The binder covered a patch of strands and loops on the surface of a PRC-barrel domain protein from Methanobrevibacter cuticularis. All structures and outcomes below came from a structure prediction model rather than from experiment, and real binding may differ.

Target sequence: MKVTDLIGMVVVDKNGESVGTVNDVDIDENSGSIKEVDLNLNQKIFSDERGVIEFDQIEDISYAVLLNAILDLE

Starting design, a helical minibinder of 75 residues: SPISEEIKEELIELLEKISPKAAQYADIFIEALEEAGDDEDAVKEILLERLDEDTFNRFQAVFLVPLEHYKKLAN

The two are predicted to dock like this:
Amino acid sequence: MKVTDLIGMVVVDKNGESVGTVNDVDIDENSGSIKEVDLNLNQKIFSDERGVIEFDQIEDISYAVLLNAILDLE
Amino acid sequence: SPISEEIKEELIELLEKISPKAAQYADIFIEALEEAGDDEDAVKEILLERLDEDTFNRFQAVFLVPLEHYKKLAN
């Protein structure tokens, strides 16, 4: 999977709601692993426009990014 | 236009995988595809008419995932 395929992908939390889309990816330059994922948040759910999740919050990446918990930004 | 049962099953399975809650509305989603085809704006309009506003706001982007998949299958 290319990083460009990940950008814009719908992000769905454990509650099954579309919490946003992938805006960018932060890579650990030492390991080459994804460290964080920056999100464009769904403004109909959240007041903030941007959010950040840790890569370990992602359960699966396929047709969508599936989170392993309900996204809580408070 | 009618969508084959095989394609319907594939779209519903995809929807259930990403959001079991949104999958409760799978029949409405399939109806929207049969009426609007693969036109994203038309599908959204039908979904807005047939879902309550809160449900639409929470799940509308989730329905775009199987819609994009349907576009690929319909080719």

Each variant was made from the current lead and compared with it. The starting design, which the model could not place confidently on the target, served as the initial lead. All mutations were in the binder.

## Variant 1: E45K

E45K, in helix 3, left predicted binding about the same and was not kept. It reversed a charge, but the binder's placement stayed uncertain, so no contacts could be assigned.

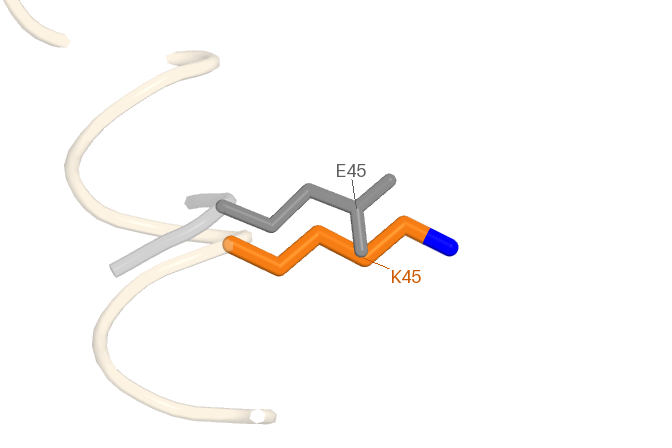
Close-up of E45K, with the old side chain gray and the new one orange; target residues, blue in these close-ups, are too distant to be drawn here. Throughout, dashed lines are the polar contacts of just the one model drawn; the description keeps to bonds found in a majority of the models.

## Variant 2: V62I

The helix 4 mutation V62I made little difference to predicted binding. Lengthening this branched side chain by one carbon did not settle the binder on the target, and valine stayed.

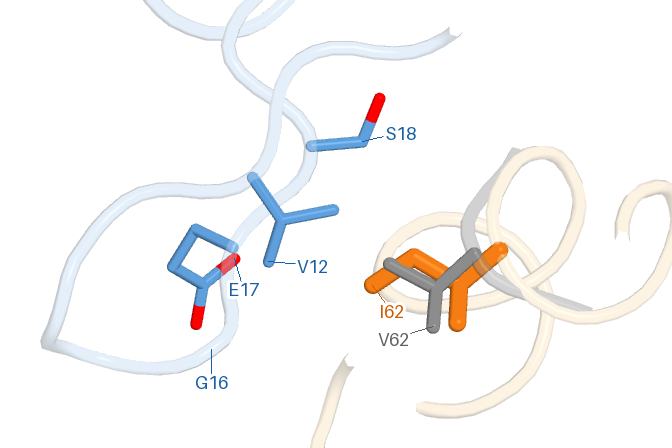
V62I with target residues V12, G16, E17 and S18.

## Variant 3: L14F

L14F, in helix 1, was predicted to diminish binding and was dropped. An aromatic ring replaced the smaller aliphatic side chain, but neither design had a reliable binding mode to explain the decline.

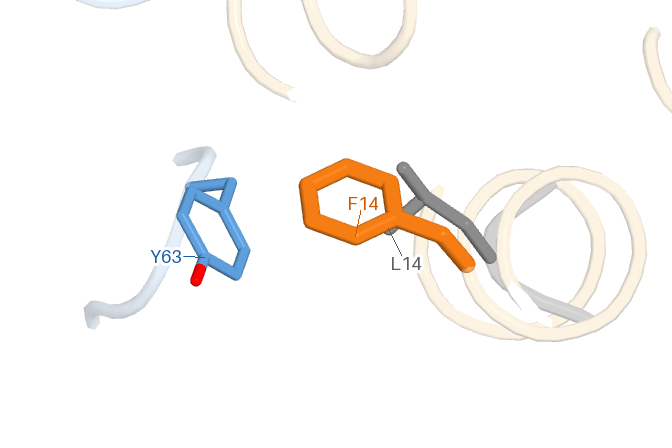
L14F beside target Y63.

## Variant 4: R58F

With R58F in helix 4, the binder was less likely to bind, by the model. A positive charge gave way to a hydrophobic ring, though the interface was too uncertain to show what was lost. Arginine was retained.

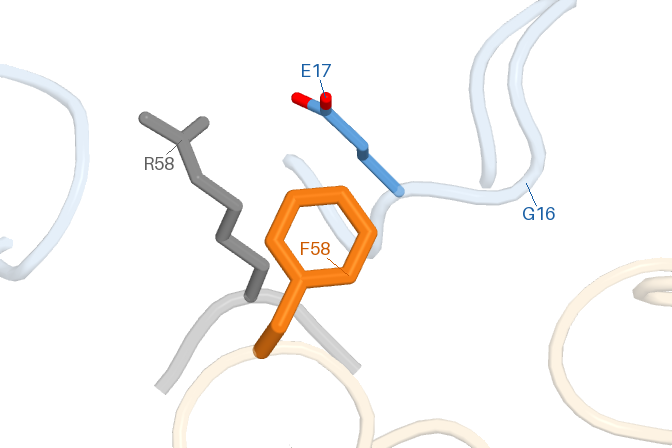
R58F with target G16 and E17.

## Variant 5: I18T

I18T, in helix 1, lowered predicted binding and was set aside. Threonine is smaller and more polar than isoleucine, but no dependable contacts were available for either.

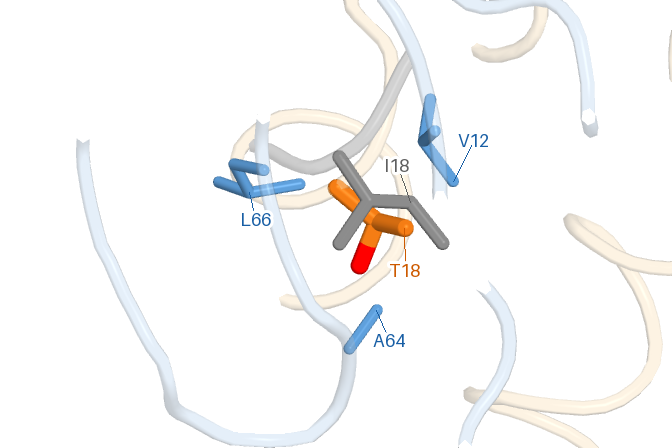
I18T with target V12, A64 and L66.

## Variant 6: F59Y

Predicted binding was essentially unchanged by F59Y in helix 4. The added hydroxyl left the binder's position unresolved, and the starting design remained the lead.

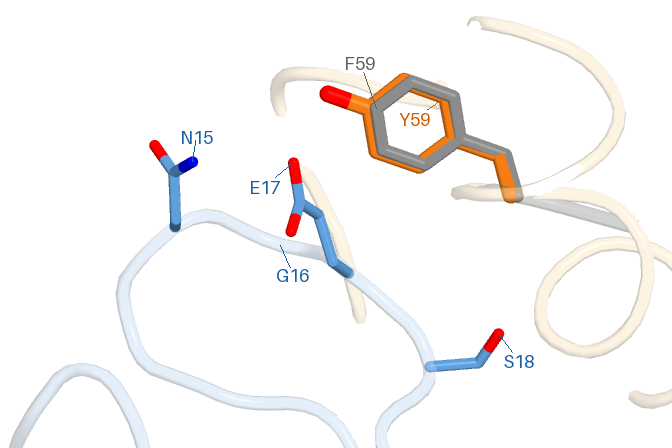
F59Y with target N15, G16, E17 and S18.

## Variant 7: K21R

K21R, in helix 2, was predicted to boost binding and became the current lead. The model now placed the binder confidently. R21 lay against target N15 and E17, forming a hydrogen bond to the N15 backbone and a salt bridge with E17. Lysine carries the same charge, so the gain probably came from arginine's broad guanidinium group, which can engage a carbonyl and a carboxylate together.

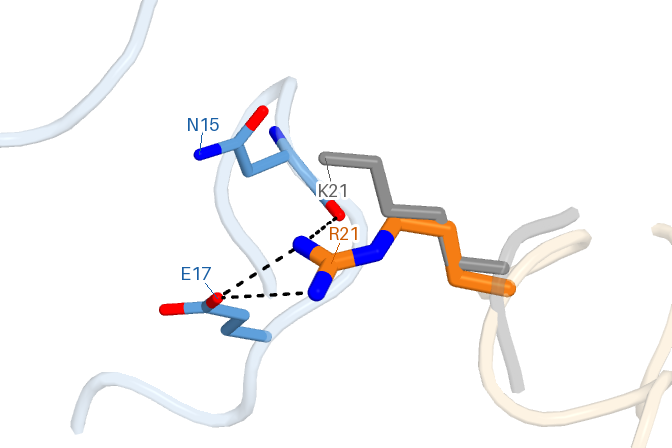
K21R with target N15 and E17.

## Variant 8: K17V

K17V, in helix 1, sharply diminished predicted binding and was discarded. Binder K17 had only grazed target S62 and L66, yet with valine the placement became uncertain. Such faint contacts did not explain the loss, although valine's poor fit in helices may have contributed.

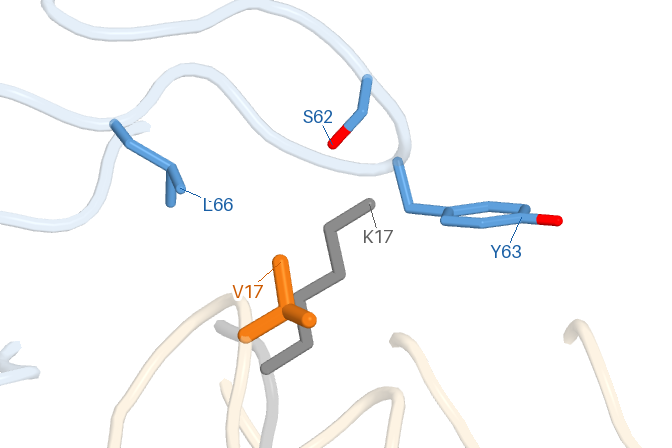
K17V with target S62, Y63 and L66.

## Variant 9: L14A

By the model, L14A in helix 1 made binding less likely, and leucine was kept. Binder L14 had rested against target Y63, whereas the alanine variant had no reliable binding mode. Since phenylalanine had also fared worse, a medium-sized hydrophobic side chain seemed to suit this position.

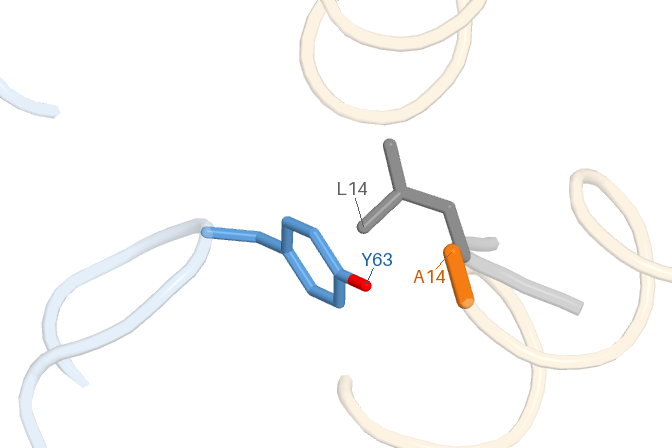
L14A beside target Y63.

## Variant 10: R58Y

The variant carrying R58Y in helix 4 was far less likely to bind, by the model, and was rejected. Binder R58 had lain against target E17 and formed a salt bridge with it, while its backbone hydrogen-bonded to target S18. With tyrosine, the model lost confidence in the interface. Like phenylalanine, tyrosine lacks the charge needed to pair with E17, a plausible reason for both declines.

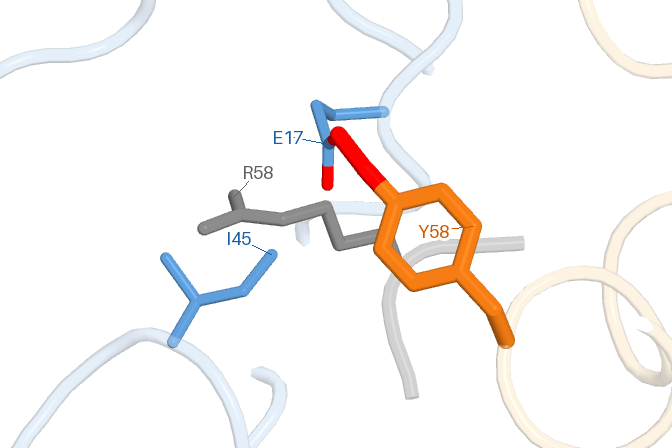
R58Y with target E17 and I45.

## Variant 11: V62A

A large drop in predicted binding followed V62A in helix 4, so the lead was unchanged. Binder V62 had been in contact with target S18, and the alanine variant could not be placed reliably. Isoleucine had been neutral, albeit in an unsettled design, suggesting that the position needed more bulk than a methyl group.

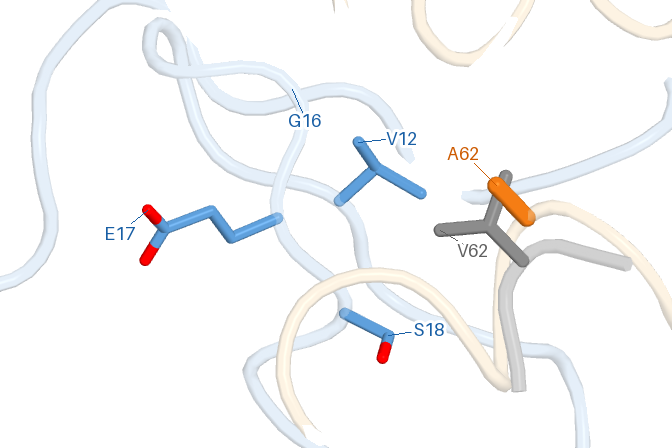
V62A, laid onto the earlier design's pose, with target V12, G16, E17 and S18.

## Variant 12: I18L, S19V and N57L

Together, I18L in helix 1, S19V in the following loop and N57L in helix 4 were predicted to diminish binding greatly, and the set was dropped. In the lead, binder I18 touched target L66, and binder S19 sat against target G16, hydrogen-bonded to its backbone. Binder N57 lay along target K44 and bonded through its backbone to target N42. The variant had no dependable interface. Valine could not supply the serine's hydrogen bond, but the loss could not be assigned to any one mutation.

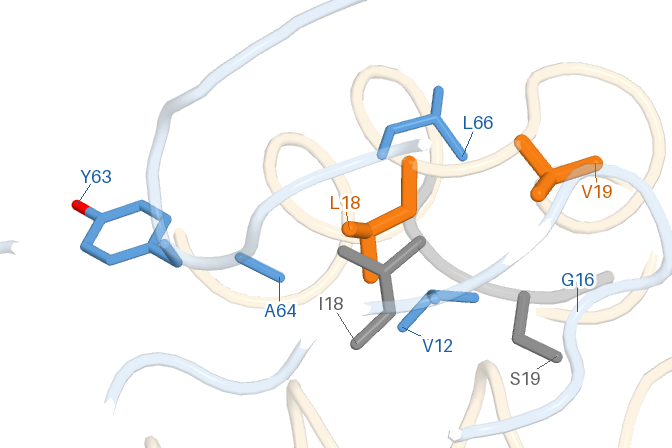
I18L and S19V with target V12, G16, Y63, A64 and L66.

## Variant 13: N57M

N57M, in helix 4, reduced predicted binding and was not adopted. Asparagine's contacts with target N42 and K44 gave way to an uncertain placement. Methionine could in principle make the same backbone bond, so the small polar side chain may simply have been better suited to lie beside the charged K44.

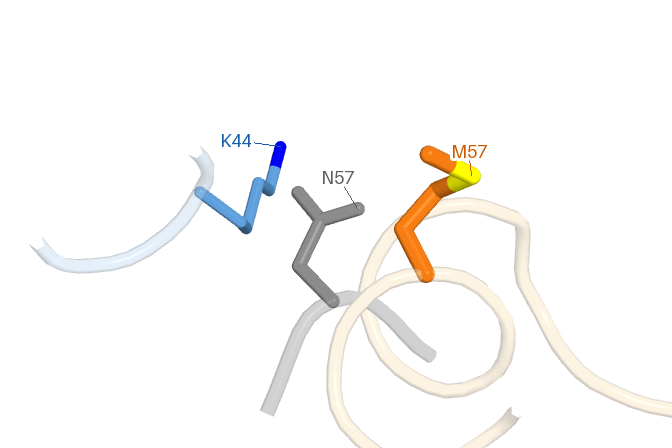
N57M beside target K44.

## Variant 14: A61G

A61G, in helix 4, was predicted to boost binding greatly and became the current lead. Alanine had pressed against target V10, whereas glycine made a backbone hydrogen bond to target S18. Binder V62 also gained contact with target V12. Glycine usually destabilizes helices, but here removing the methyl group probably let the helix settle closer to the target.

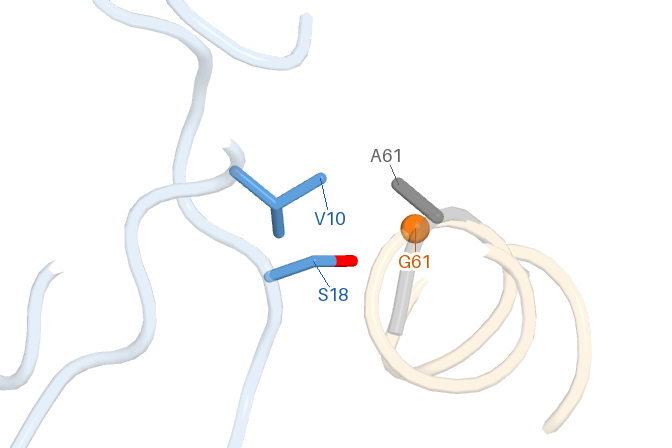
A61G with target V10 and S18.

## Variant 15: I18L, Q60E and H69K

Combining I18L in helix 1 with Q60E and H69K in helix 4 made binding more likely, by the model, and all three were carried forward. Where binder I18 had packed against target L66, leucine lightly brushed V12, A64 and L66. Binder Q60 had skimmed target S18 and K44, and glutamate kept only the faint S18 contact. Binder K69 lay against target Y63, as histidine had, and binder R58 newly reached target I45. These small shifts did not clearly explain the gain, and no mutation could be credited alone.

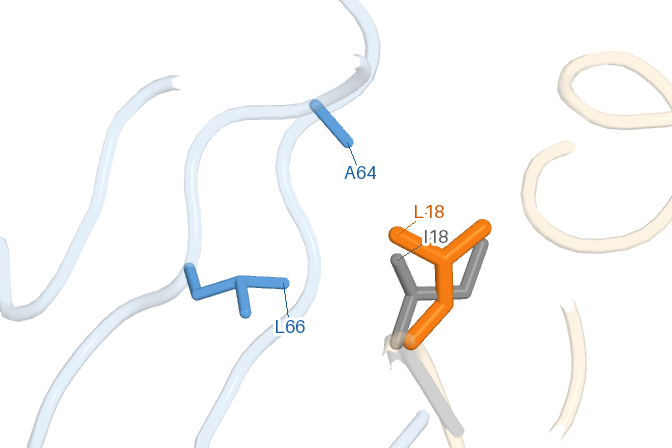
I18L with target A64 and L66.

## Variant 16: S19G

The loop mutation S19G made the binder much less likely to bind, by the model, and serine was retained. Its packing and hydrogen bond at target G16 were replaced by an unresolved interface. Neither glycine nor the valine tried earlier has a hydroxyl, which suggested that this bond mattered, though glycine may also have loosened the loop.

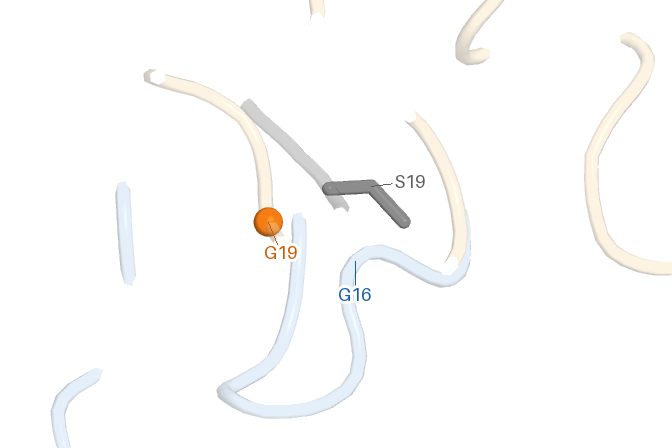
S19G beside target G16.

## Variant 17: K17H

K17H, in helix 1, had no appreciable effect on predicted binding, and lysine stayed. Histidine sat more fully against target L66 than lysine had, but the extra contact brought no evident benefit.

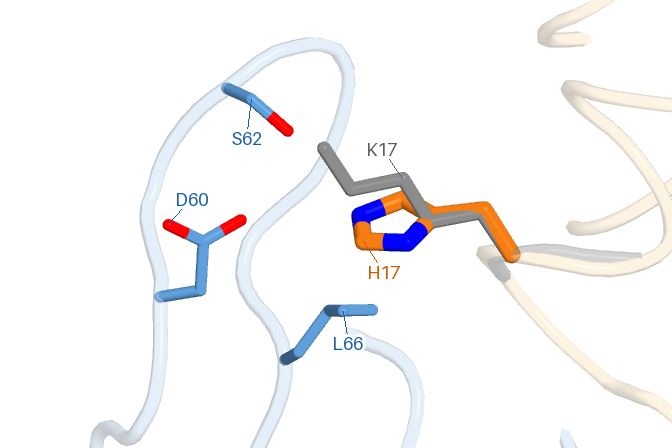
K17H with target D60, S62 and L66.

## Variant 18: R58G

Predicted binding fell with R58G in helix 4, and the mutation was not kept. Glycine preserved the backbone hydrogen bonds to target S18 but lost the salt bridge with target E17 and the packing against E17 and I45. Binder R21 also stopped packing against E17. Every replacement tried at position 58 had removed the charge and fared worse, consistent with a role for the salt bridge.

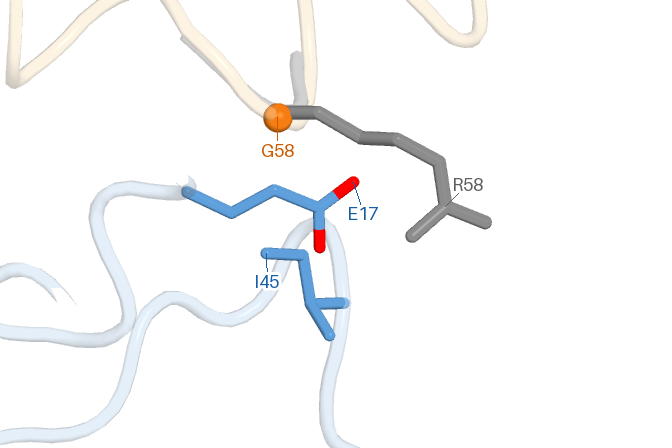
R58G with target E17 and I45.

## The resulting design

The best design overall was variant 15, which carried I18L, K21R, Q60E, A61G and H69K. It had a confidently modelled interface and was predicted to be far more likely to bind than the starting design.

Final sequence: SPISEEIKEELIELLEKLSPRAAQYADIFIEALEEAGDDEDAVKEILLERLDEDTFNRFEGVFLVPLEKYKKLAN

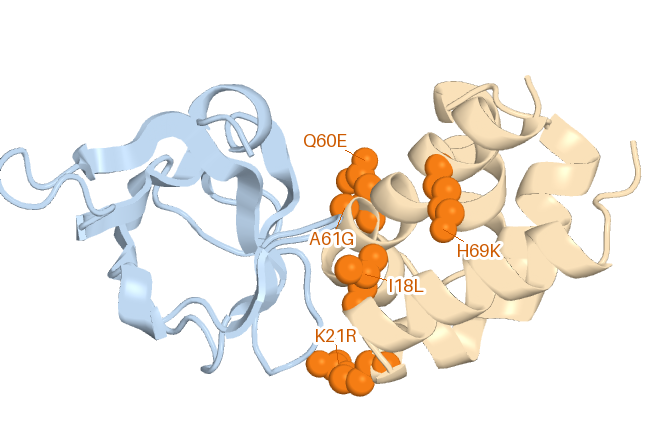
The whole final complex, with the target pale blue, the binder pale orange and side chains that differ from the start shown as orange spheres.

## What the predictions favored

The predicted interface centered on the target loop from N15 to S18. The model favored arginine at binder positions 21 and 58, both paired with target E17, and serine at 19, bonded to the backbone of target G16. Binder F59 covered target G16 and E17. Glycine was preferred to alanine at 61, apparently allowing a close backbone approach to target S18, while binder N57 met target N42 and K44.

Medium-sized hydrophobic side chains suited the neighboring surface, with binder V62 against target V12 and S18, and binder L14 against target Y63. Binder V65, on target V10 and Y63, and binder K69, on Y63, completed this patch, though neither was tested alone.

The predictions argued against aromatic residues or glycine at binder position 58, losing the hydroxyl at 19, and shrinking 14 or 62 to alanine. They also disfavored phenylalanine at 14, valine at 17, threonine at 18 and methionine at 57. On this surface, the model favored keeping the charged and hydrogen-bonding partners of the target loop over replacing them with hydrophobic side chains.